Our starting design is an antibody Fv set against a PepSY domain-containing protein from Pseudomonas. Every structure and binding effect described here is a computational prediction, with nothing measured.

The target, possibly one domain of the protein: MKLMPALFAAVALTAAAGVAHADIGPDEVIRLYKSGTVGDFEQFNKQALAAHPGFTIHDTELDKTVTGQLVYQIELKGPNRAEWNYDVDAKTGKVVRNAEDH

The starting design: VH: EVQLLESGGGLVQPGGSLRLSCAASGFTLDDYDTSWVRQAPGKGLEWVSSIRDYSGNTYYADSVKGRFTISRDNSKNTLYLQMNSLRAEDTAVYYCARFDVDFSEDGSSMDVWGQGTTVTVSS VL: QAVLTQPASLSASPGASASLTCTLRSGILIFLAQIYWYQQKPGSPPQYLLRYFFDFLKQQGSGVPSRFSGSKDASANAGILLISGLQSEDEADYYCMIWHRKRFVFGGGTKLTVL

Modelled complex:
């Protein structure tokens, strides 16, 4: 039996402790991707899945903090309806948040 | 074998009501997101409403909010669409569909569509 | 403003390739979208073809030939359905769909003609 995702409001901005978020315009993200300023989203997704074997990606979001840091937010869903937030710095892939969502 | 079978379509006057049913077999409805999608004659596909997996949360297209209600009866494994205050622009084939929103490389959970049931709203 | 934009029609010769685009509205990021593709022939319900998020996160529908494949064009903010080795049976309407803000959203569809 496949556990179904709880995607309601999963697209909503999830604020980590001490981090404020603002939406990034799509033209800015495209420009940053073309320039190489943001890293490889596919590799970030693989990184998240490797860190959480047996989980699936449930939702993704790209936000900018008030200090200008680009954060790629990955919501993971696992067995027994476990939910995790896996956030990385979008330029480097360095993990910013890896925490179970209660 | 996974199947969805719609029923309850028909001819109705503007302002009238109809209740559509979608009987599911081969899977349990509350394990998946299930939806109603409609297609007016000669037009494209339009999402109408969805009900989420085990949570049961409901969502509606703006064009039907307040007039249509999606529900399910898990004991009968059946999805419903109650359509009130029907208008001519609601005339369409209504499909029941199961969508999988997980970003997964596994093909075990596939989209499934029913054959559709026709609703005609005409005076 | 339409969320997904598809060209209304496209023609290609048997044996050639067709590239069907699904362009996301400004404000929706192609990198974050899983693109679903459906084929519909006259008088029939839509048939699931495939979905594509990234090359490692994609799914081919059961029985769908490998000549159908999904991809993205990041510079165009668009999903792509590639049909190679076109056959007359590929003449159909093609729809893209995404999950966006708790809603499923369909493109307007592309009528593919195989001449």
């Amino acid at each position: 039996m496949k556990l179904m995702p709880a995607l309601f409001a999963a697209v909503a901005l999830t604020a980590a402790a001490g981090v404020a978020h603002a939406d990034i315009g799509p033209d800015e993200v495209i420009r940053l991707y073309k320039s190489g300023t943001v890293g490889d989203f596919e590799q970030f997704n693989k990184q998240a899945l490797a860190a959480h074997p047996g989980f699936t990606i449930h939702d993704t979001e790209l936000d900018k903090t008030v200090t200008g840091q680009l954060v790629y937010q990955i919501e993971l869903k696992g067995p027994n309806r476990a939910e995790w937030n896996y956030d990385v710095d979008a330029k480097t892939g360095k993990v910013v948040r890896n925490a179970e969502d209660h | 074998e996974v199947q969805l079978l719609e029923s309850g379509g028909g001819l109705v006057q503007p302002g009238g009501s109809l209740r559509l049913s979608c009987a599911a077999s081969g899977f349990t409805l509350d394990d998946y997101d299930t939806s109603w999608v409609r297609q007016a004659p000669g037009k494209g596909l339009e999402w109408v409403s969805s009900i989420r997996d085990y949570s049961g949360n409901t969502y509606y297209a703006d064009s039907v909010k307040g007039r249509f209600t999606i529900s399910r009866d898990n004991s009968k494994n059946t999805l419903y669409l109650q359509m009130n205050s029907l208008r001519a622009e609601d005339t369409a084939v209504y499909y029941c569909a199961r969508f999988d929103v997980d970003f997964s490389e596994d093909g075990s959970s596939m989209d499934v569509w029913g054959q559709g049931t026709t609703v005609t709203v005409s005076s | 403003q339409a969320v997904l934009t598809q060209p209304a029609s496209l023609s290609a010769s048997p044996g050639a390739s067709a590239s069907l685009t699904c362009t996301l509205r400004s404000g929706i990021l192609i990198f974050l979208a899983q693109i679903y593709w459906y084929q519909q022939k006259p008088g029939s319900p839509p048939q699931y073809l495939l979905r594509y998020f990234f090359d490692f996160l994609k799914q081919q529908g059961s029985g769908v030939p490998s000549r159908f494949s999904g991809s993205k064009d990041a510079s165009a903010n668009a999903g792509i359905l590639l049909i190679s080795g076109l056959q007359s049976e590929d003449e159909a309407d093609y729809y893209c769909m995404i999950w966006h803000r708790k809603r499923f959203v369909f493109g307007g569809g592309t009528k593919l003609t195989v001449l």

Numbering is sequential along each chain. H: and L: mark the binder's heavy and light chains, and target residues have no prefix.

The light chain presents a greasy surface. In CDR-L1, L:L29 and L:F31 together cover helix residues P26, V29 and F41, while L:L32 lies on strand residues T60, E61, L62 and Y72. In CDR-L2, L:F53 meets T60, and L:F54, L:F56 and L:L57 line the helix from E42 to L49. From the heavy chain, H:F103 pairs backbones with I57, H:D102 hydrogen-bonds to H58, and H:Y54 rests against R81.

Before we put H:Y59E on the order sheet, does it hurt binding?

Prediction: No, it helps, and this variant becomes the best design so far. Neither side chain at this CDR-H2 position keeps contact with the target. The binder resettles, however, letting H:R52 form salt bridges with E75 and E83 and bringing L:L29 onto F41. The benefit is presumably indirect.

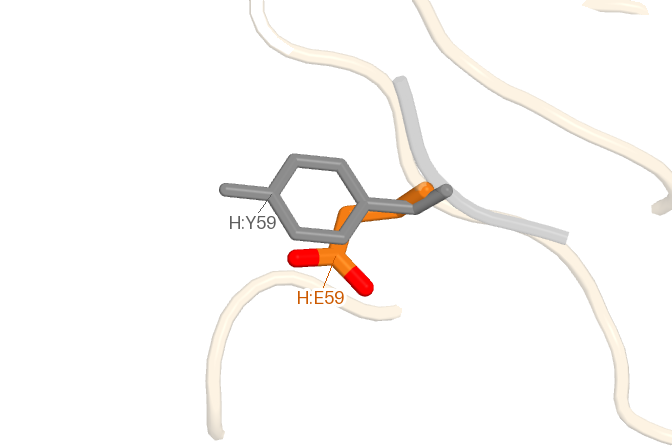
The H:Y59E swap, with the old binder laid onto the new pose, the old side chain gray and the new orange; target residues, blue in close-ups, are too distant to draw. These views use one predicted model apiece and draw its polar contacts as dashes; only those that persist from model to model count as bonds in the text.

Where does the L:F53T variant land relative to the best design so far?

Prediction: Far below it. The CDR-L2 ring lies against T60, and with threonine there is no trustworthy placement of the binder, so we cannot read new contacts. A small polar side chain may be unable to fill the ring's space.

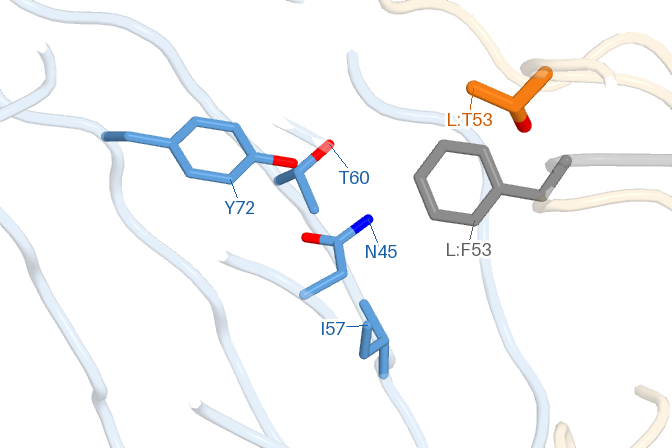
L:F53T with target residues N45, I57, T60 and Y72.

Would the binder bind better or worse after H:F103W, H:M110E and L:W99R?

Prediction: Better, and all three swaps are carried forward. In CDR-L3, L:R99 keeps the tryptophan's hydrogen bond to the H58 backbone and adds a salt bridge with D59. H:W103 preserves the backbone pairing with I57, while position H:110 has no lasting contact either way. The charge pair is a plausible contributor, but we cannot separate the swaps.

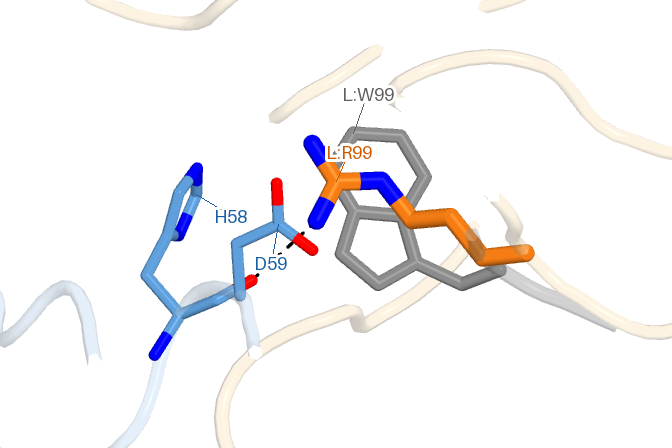
L:W99R beside target residues H58 and D59.

If you tried H:Y54R, L:L32A and L:F56D, what would you anticipate for binding?

Prediction: A steep decline. H:R54 puts a positive charge beside R81. L:D56 replaces a ring spread over E42, N45 and K46 with an acid that pairs with K46 but crowds the negative E42. L:A32 still meets F41 and Y72 but loses L62. Repulsion and lost hydrophobic bulk could both contribute.

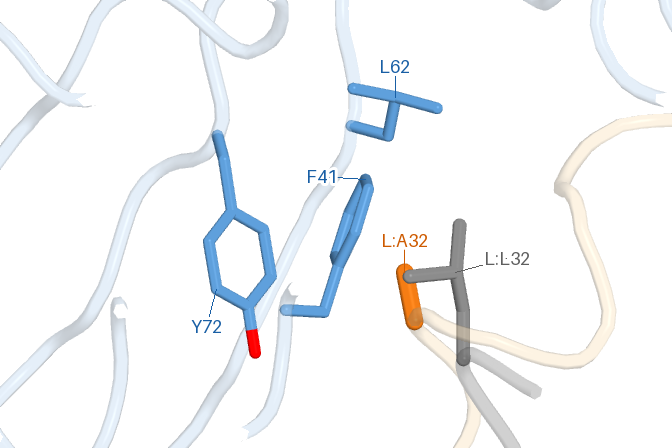
L:L32A among target residues F41, L62 and Y72.

So if we introduce H:D53N, does binding go down?

Prediction: No, it holds steady, and the swap is not kept. This CDR-H2 aspartate forms a salt bridge with K77 but also sits near E83, whereas asparagine only grazes H58 and K77. Removing an attraction and a repulsion together may roughly cancel.

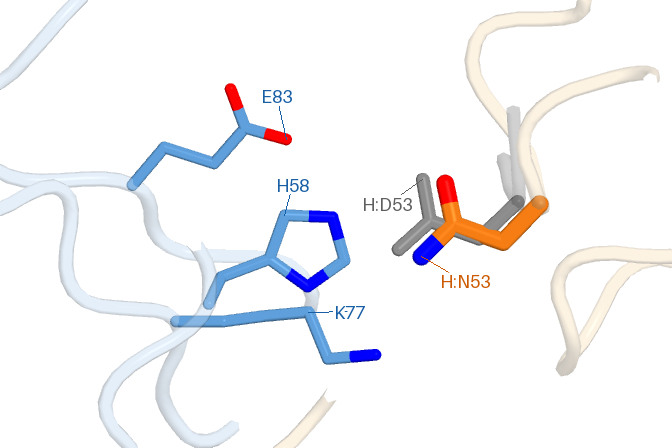
H:D53N near target residues H58, K77 and E83.

Can you tell me whether the H:Y54F variant loses or gains affinity?

Prediction: Neither, so tyrosine stays. Both rings lean on R81, which suggests that the hydroxyl is dispensable. H:R52 also loses its salt bridge with E83, at no evident cost.

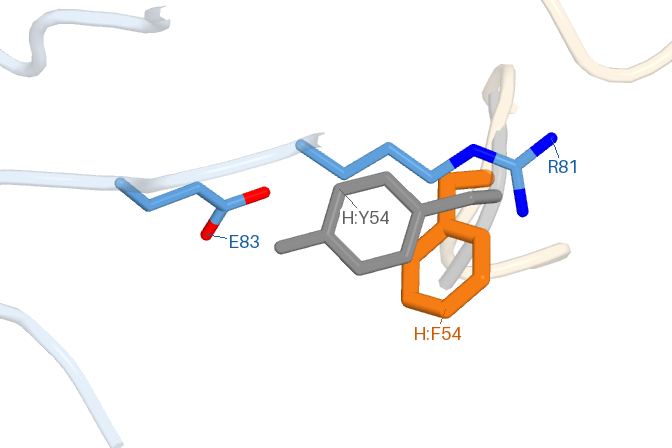
H:Y54F with target residues R81 and E83.

Before we order L:F31L with L:L57Q, does the pair hurt binding?

Prediction: No, it helps, and both swaps join the best design so far. Leucine at L:57 only skims the target, but glutamine settles against T56 and I57 and hydrogen-bonds to the I57 backbone. L:L31 reaches F41 as well as Y33, where the ring had come to rest. The binder moves, and the backbone of H:V101 bonds to H58. An amide seems well suited to this strand's available backbone, though the credit belongs to the pair.

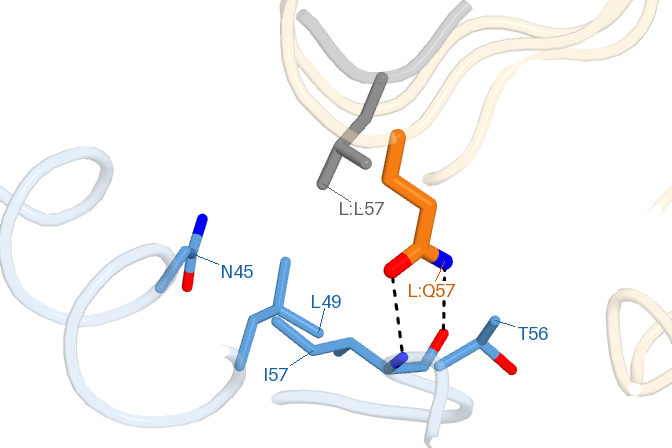
L:L57Q with target residues N45, L49, T56 and I57.

Where does a variant with H:V101S, H:W103I and L:Q57I land against the best design so far?

Prediction: Far below it. In CDR-H3, H:S101 gives up valine's packing against H58 and bonds to K77, while H:I103 moves from T56 to pair with I57. L:I57 cannot make glutamine's hydrogen bond, and L:Q34 loses its hold on the I57 and H58 backbone. The new heavy-chain bonds apparently fail to repay these losses.

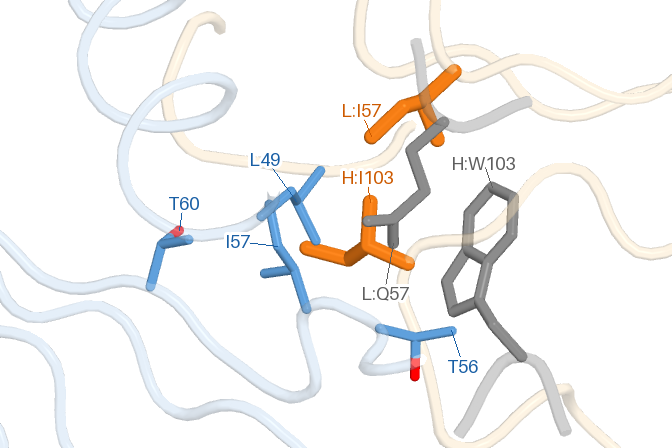
L:Q57I and H:W103I with target residues L49, T56, I57 and T60.

Is binding better or worse after H:Y54D, H:D102Q and L:F53S?

Prediction: Much worse. H:Q102 still touches K77 but has no charge for the salt bridge. L:S53 abandons the ring's contacts with N45 and I57, and H:D54 brings an acid near E83. Any of these could matter, although the serine echoes the earlier result with threonine at L:53.

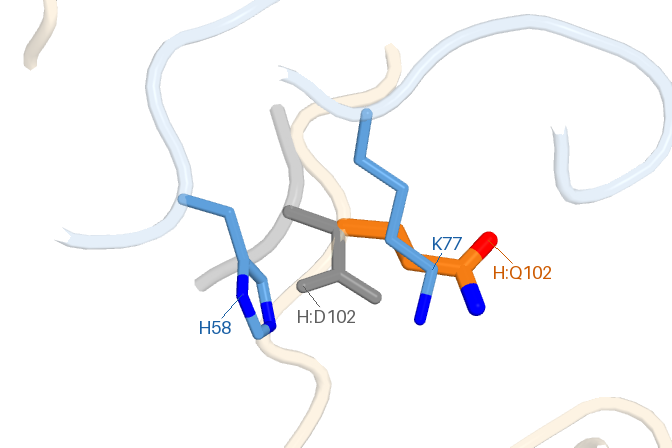
H:D102Q beside target residues H58 and K77.

What would you expect from L:Q57L together with L:R99Y?

Prediction: A large decline in binding. Leucine forfeits the bond to the I57 backbone. Tyrosine still bonds to H58, but no longer to its backbone, and as the binder moves H:V101 loses its bond to H58 too. A looser grip on this strand is the likely cost.

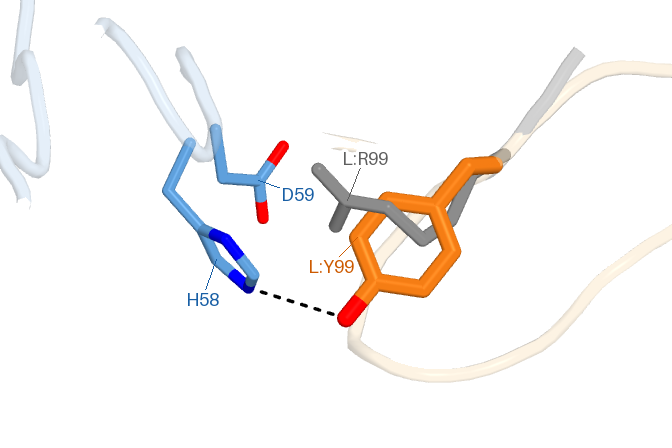
L:R99Y with target residues H58 and D59.

If we introduce H:W103H, L:F54Y and L:Q57Y, does binding go down?

Prediction: Yes, it drops sharply. L:F54 spans E42, N45, K46 and L49, but tyrosine keeps only E42, and the smaller H:H103 hardly reaches T56. L:Y57 retains the hydrogen bond to the I57 backbone, so that bond alone seems insufficient to protect a variant.

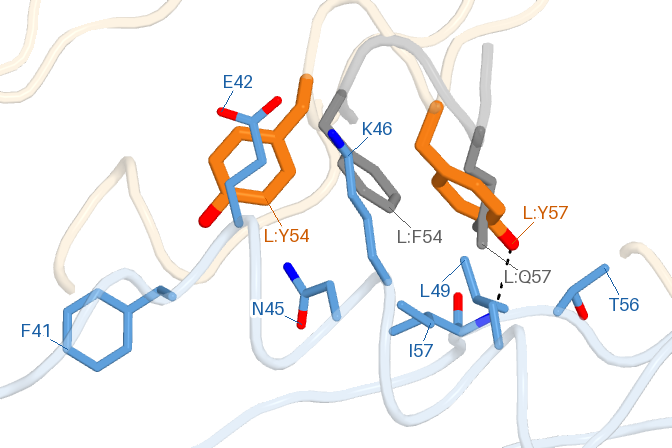
L:F54Y and L:Q57Y with target residues including E42, N45, K46, L49 and I57.

Does the variant with H:D30G and L:F54S lose or gain affinity?

Prediction: It loses a great deal. H:D30, in CDR-H1, only brushes R81, so glycine removes little direct contact. Serine at L:54 trades the ring's whole helical footprint for a faint touch on E42. That looks like the larger loss, though it is not tested alone.

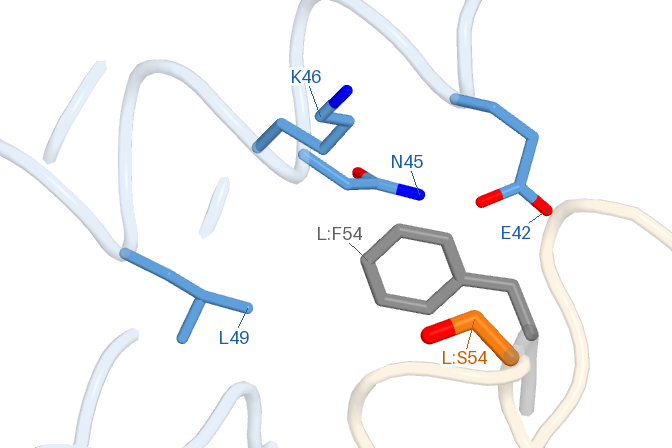
L:F54S facing target residues E42, N45, K46 and L49.

Before H:W103M, L:L29F and L:Q57L go on the order sheet, do they hurt binding?

Prediction: Yes, binding suffers. L:L29 lies across I30, Y33 and F41, whereas the bulkier ring sits on V29 and I30. L:L57 meets L49 instead of bonding to the strand. H:M103 pairs with I57, but its neighbour H:D102 loses the K77 salt bridge. The cost may be spread over these changes.

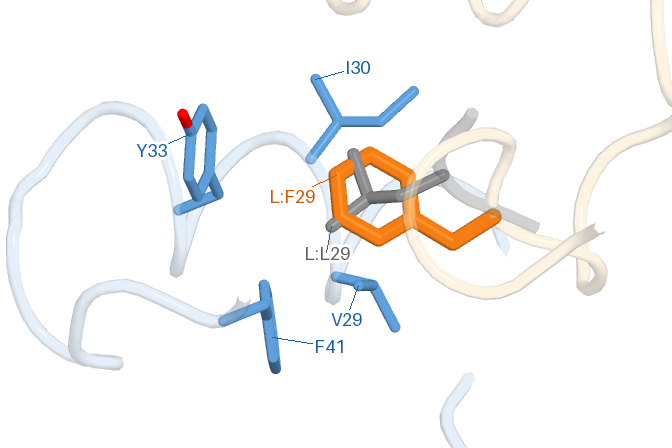
L:L29F among target residues V29, I30, Y33 and F41.

Where does L:L32G land relative to the best design so far?

Prediction: Far below it. Glycine keeps the backbone hydrogen bond to T60 but has no side chain to set against F41 and Y72, and L:R99 lets go of H58. This lone swap points to leucine as a hydrophobic anchor, although glycine may also loosen the loop.

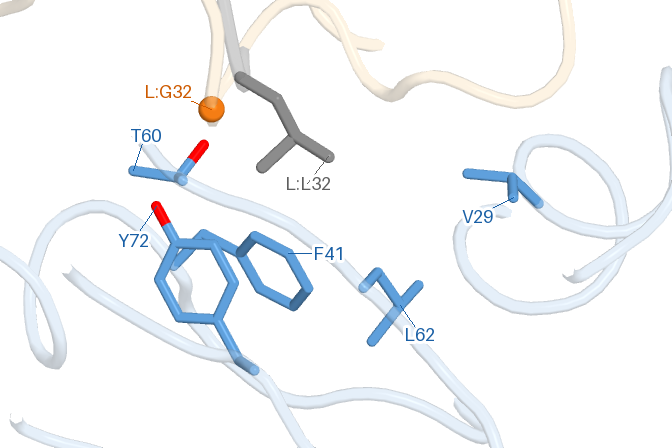
L:L32G with target residues V29, F41, T60, L62 and Y72.

Would the binder do better or worse with H:Y54F and L:L32D?

Prediction: Far worse. H:F54 stays on R81, and that swap alone was neutral earlier, so suspicion falls on L:D32. It bonds to T60 but leaves F41 and Y72, and the binder shifts. A charged group probably suits this aromatic patch poorly.

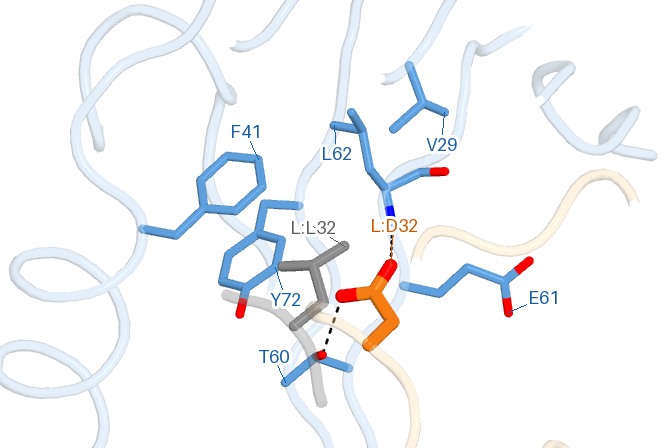
L:L32D with target residues including F41, T60 and Y72.

If you tried L:F54S with L:R99F, what would you anticipate?

Prediction: A large fall in binding. Serine again leaves the helix almost untouched. Phenylalanine at L:99 cannot donate arginine's hydrogen bond to the H58 backbone and finds no lasting contact. The binder appears to lose its hold on helix and strand together.

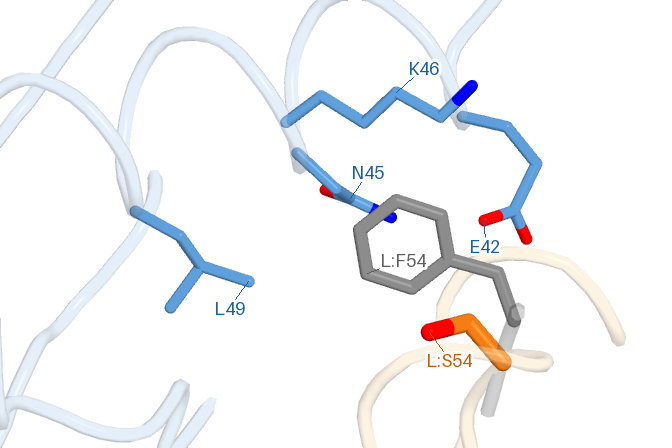
L:F54S alongside target residues E42, N45, K46 and L49.

So if we introduce H:Y54D and L:G27T, does binding go down?

Prediction: No, it holds steady, and neither swap is kept. Aspartate retains only a slight touch on R81, while threonine in CDR-L1 makes firmer contact with P26 than glycine does. Either both changes matter little, or they offset each other.

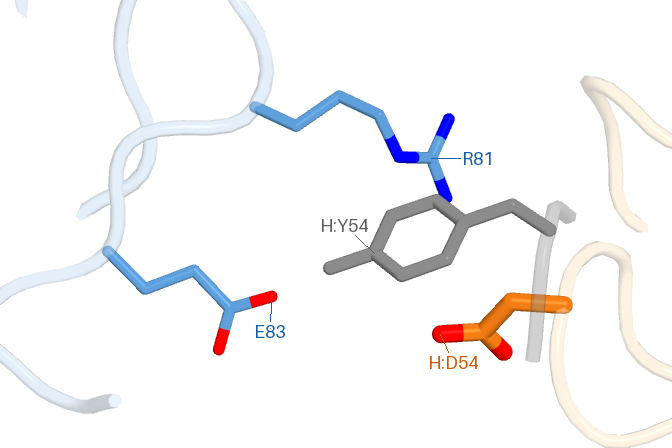
H:Y54D near target residues R81 and E83.

Who can tell me whether L:F53Y loses or gains affinity?

Prediction: It loses affinity. Tyrosine keeps I57 and adds hydrogen bonds to T60, but leaves N45. Meanwhile L:Q34 loses its bond to the I57 backbone, and L:F54 slips off K46. Accommodating the hydroxyl may cost the neighbours more than its bonds return.

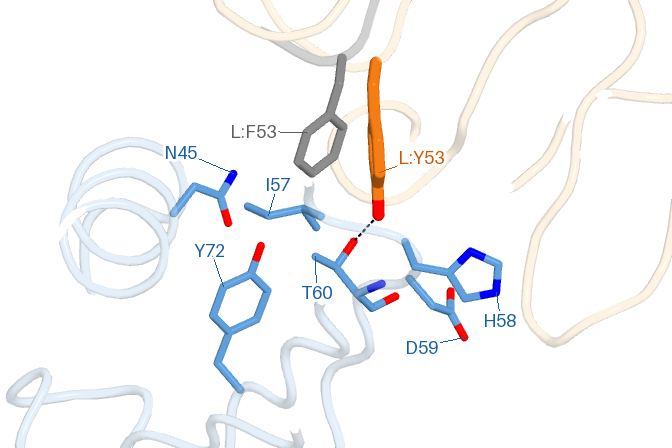
L:F53Y with target residues including N45, I57 and T60.

The best design overall carries H:Y59E, H:F103W, H:M110E, L:F31L, L:L57Q and L:W99R. It is predicted to bind far better than the start, with a confidently modelled interface.

Its sequence: VH: EVQLLESGGGLVQPGGSLRLSCAASGFTLDDYDTSWVRQAPGKGLEWVSSIRDYSGNTEYADSVKGRFTISRDNSKNTLYLQMNSLRAEDTAVYYCARFDVDWSEDGSSEDVWGQGTTVTVSS VL: QAVLTQPASLSASPGASASLTCTLRSGILILLAQIYWYQQKPGSPPQYLLRYFFDFQKQQGSGVPSRFSGSKDASANAGILLISGLQSEDEADYYCMIRHRKRFVFGGGTKLTVL

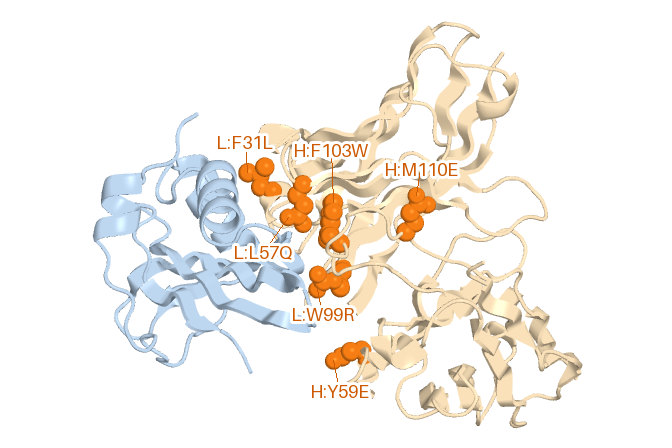
The whole final complex, with the target pale blue, the binder pale orange and side chains that differ from the start as orange spheres.

What, then, does this target want? The predictions favor hydrophobic cover for I30, Y33, F41 and Y72, supplied by leucines at L:29, L:31 and L:32, with the clearest evidence at L:32. They favor phenylalanine at L:53, against N45 and I57, and probably at L:54, along the helix from E42 to L49.

Along the strand from T56 to H58, they favor side chains that hydrogen-bond to backbone, namely L:Q34, L:Q57 and L:R99, with H:V101 and H:W103 packed alongside and the acidic H:D102 paired with K77. These preferences rest on contacts and combined swaps, so they are less certain. H:53 and H:54 appear more tolerant.

The predictions argue against shrinking L:L32, L:F53 or L:F54, putting charge into the aromatic patch, setting like charges side by side, or adding a hydrogen bond at the expense of neighbouring contacts.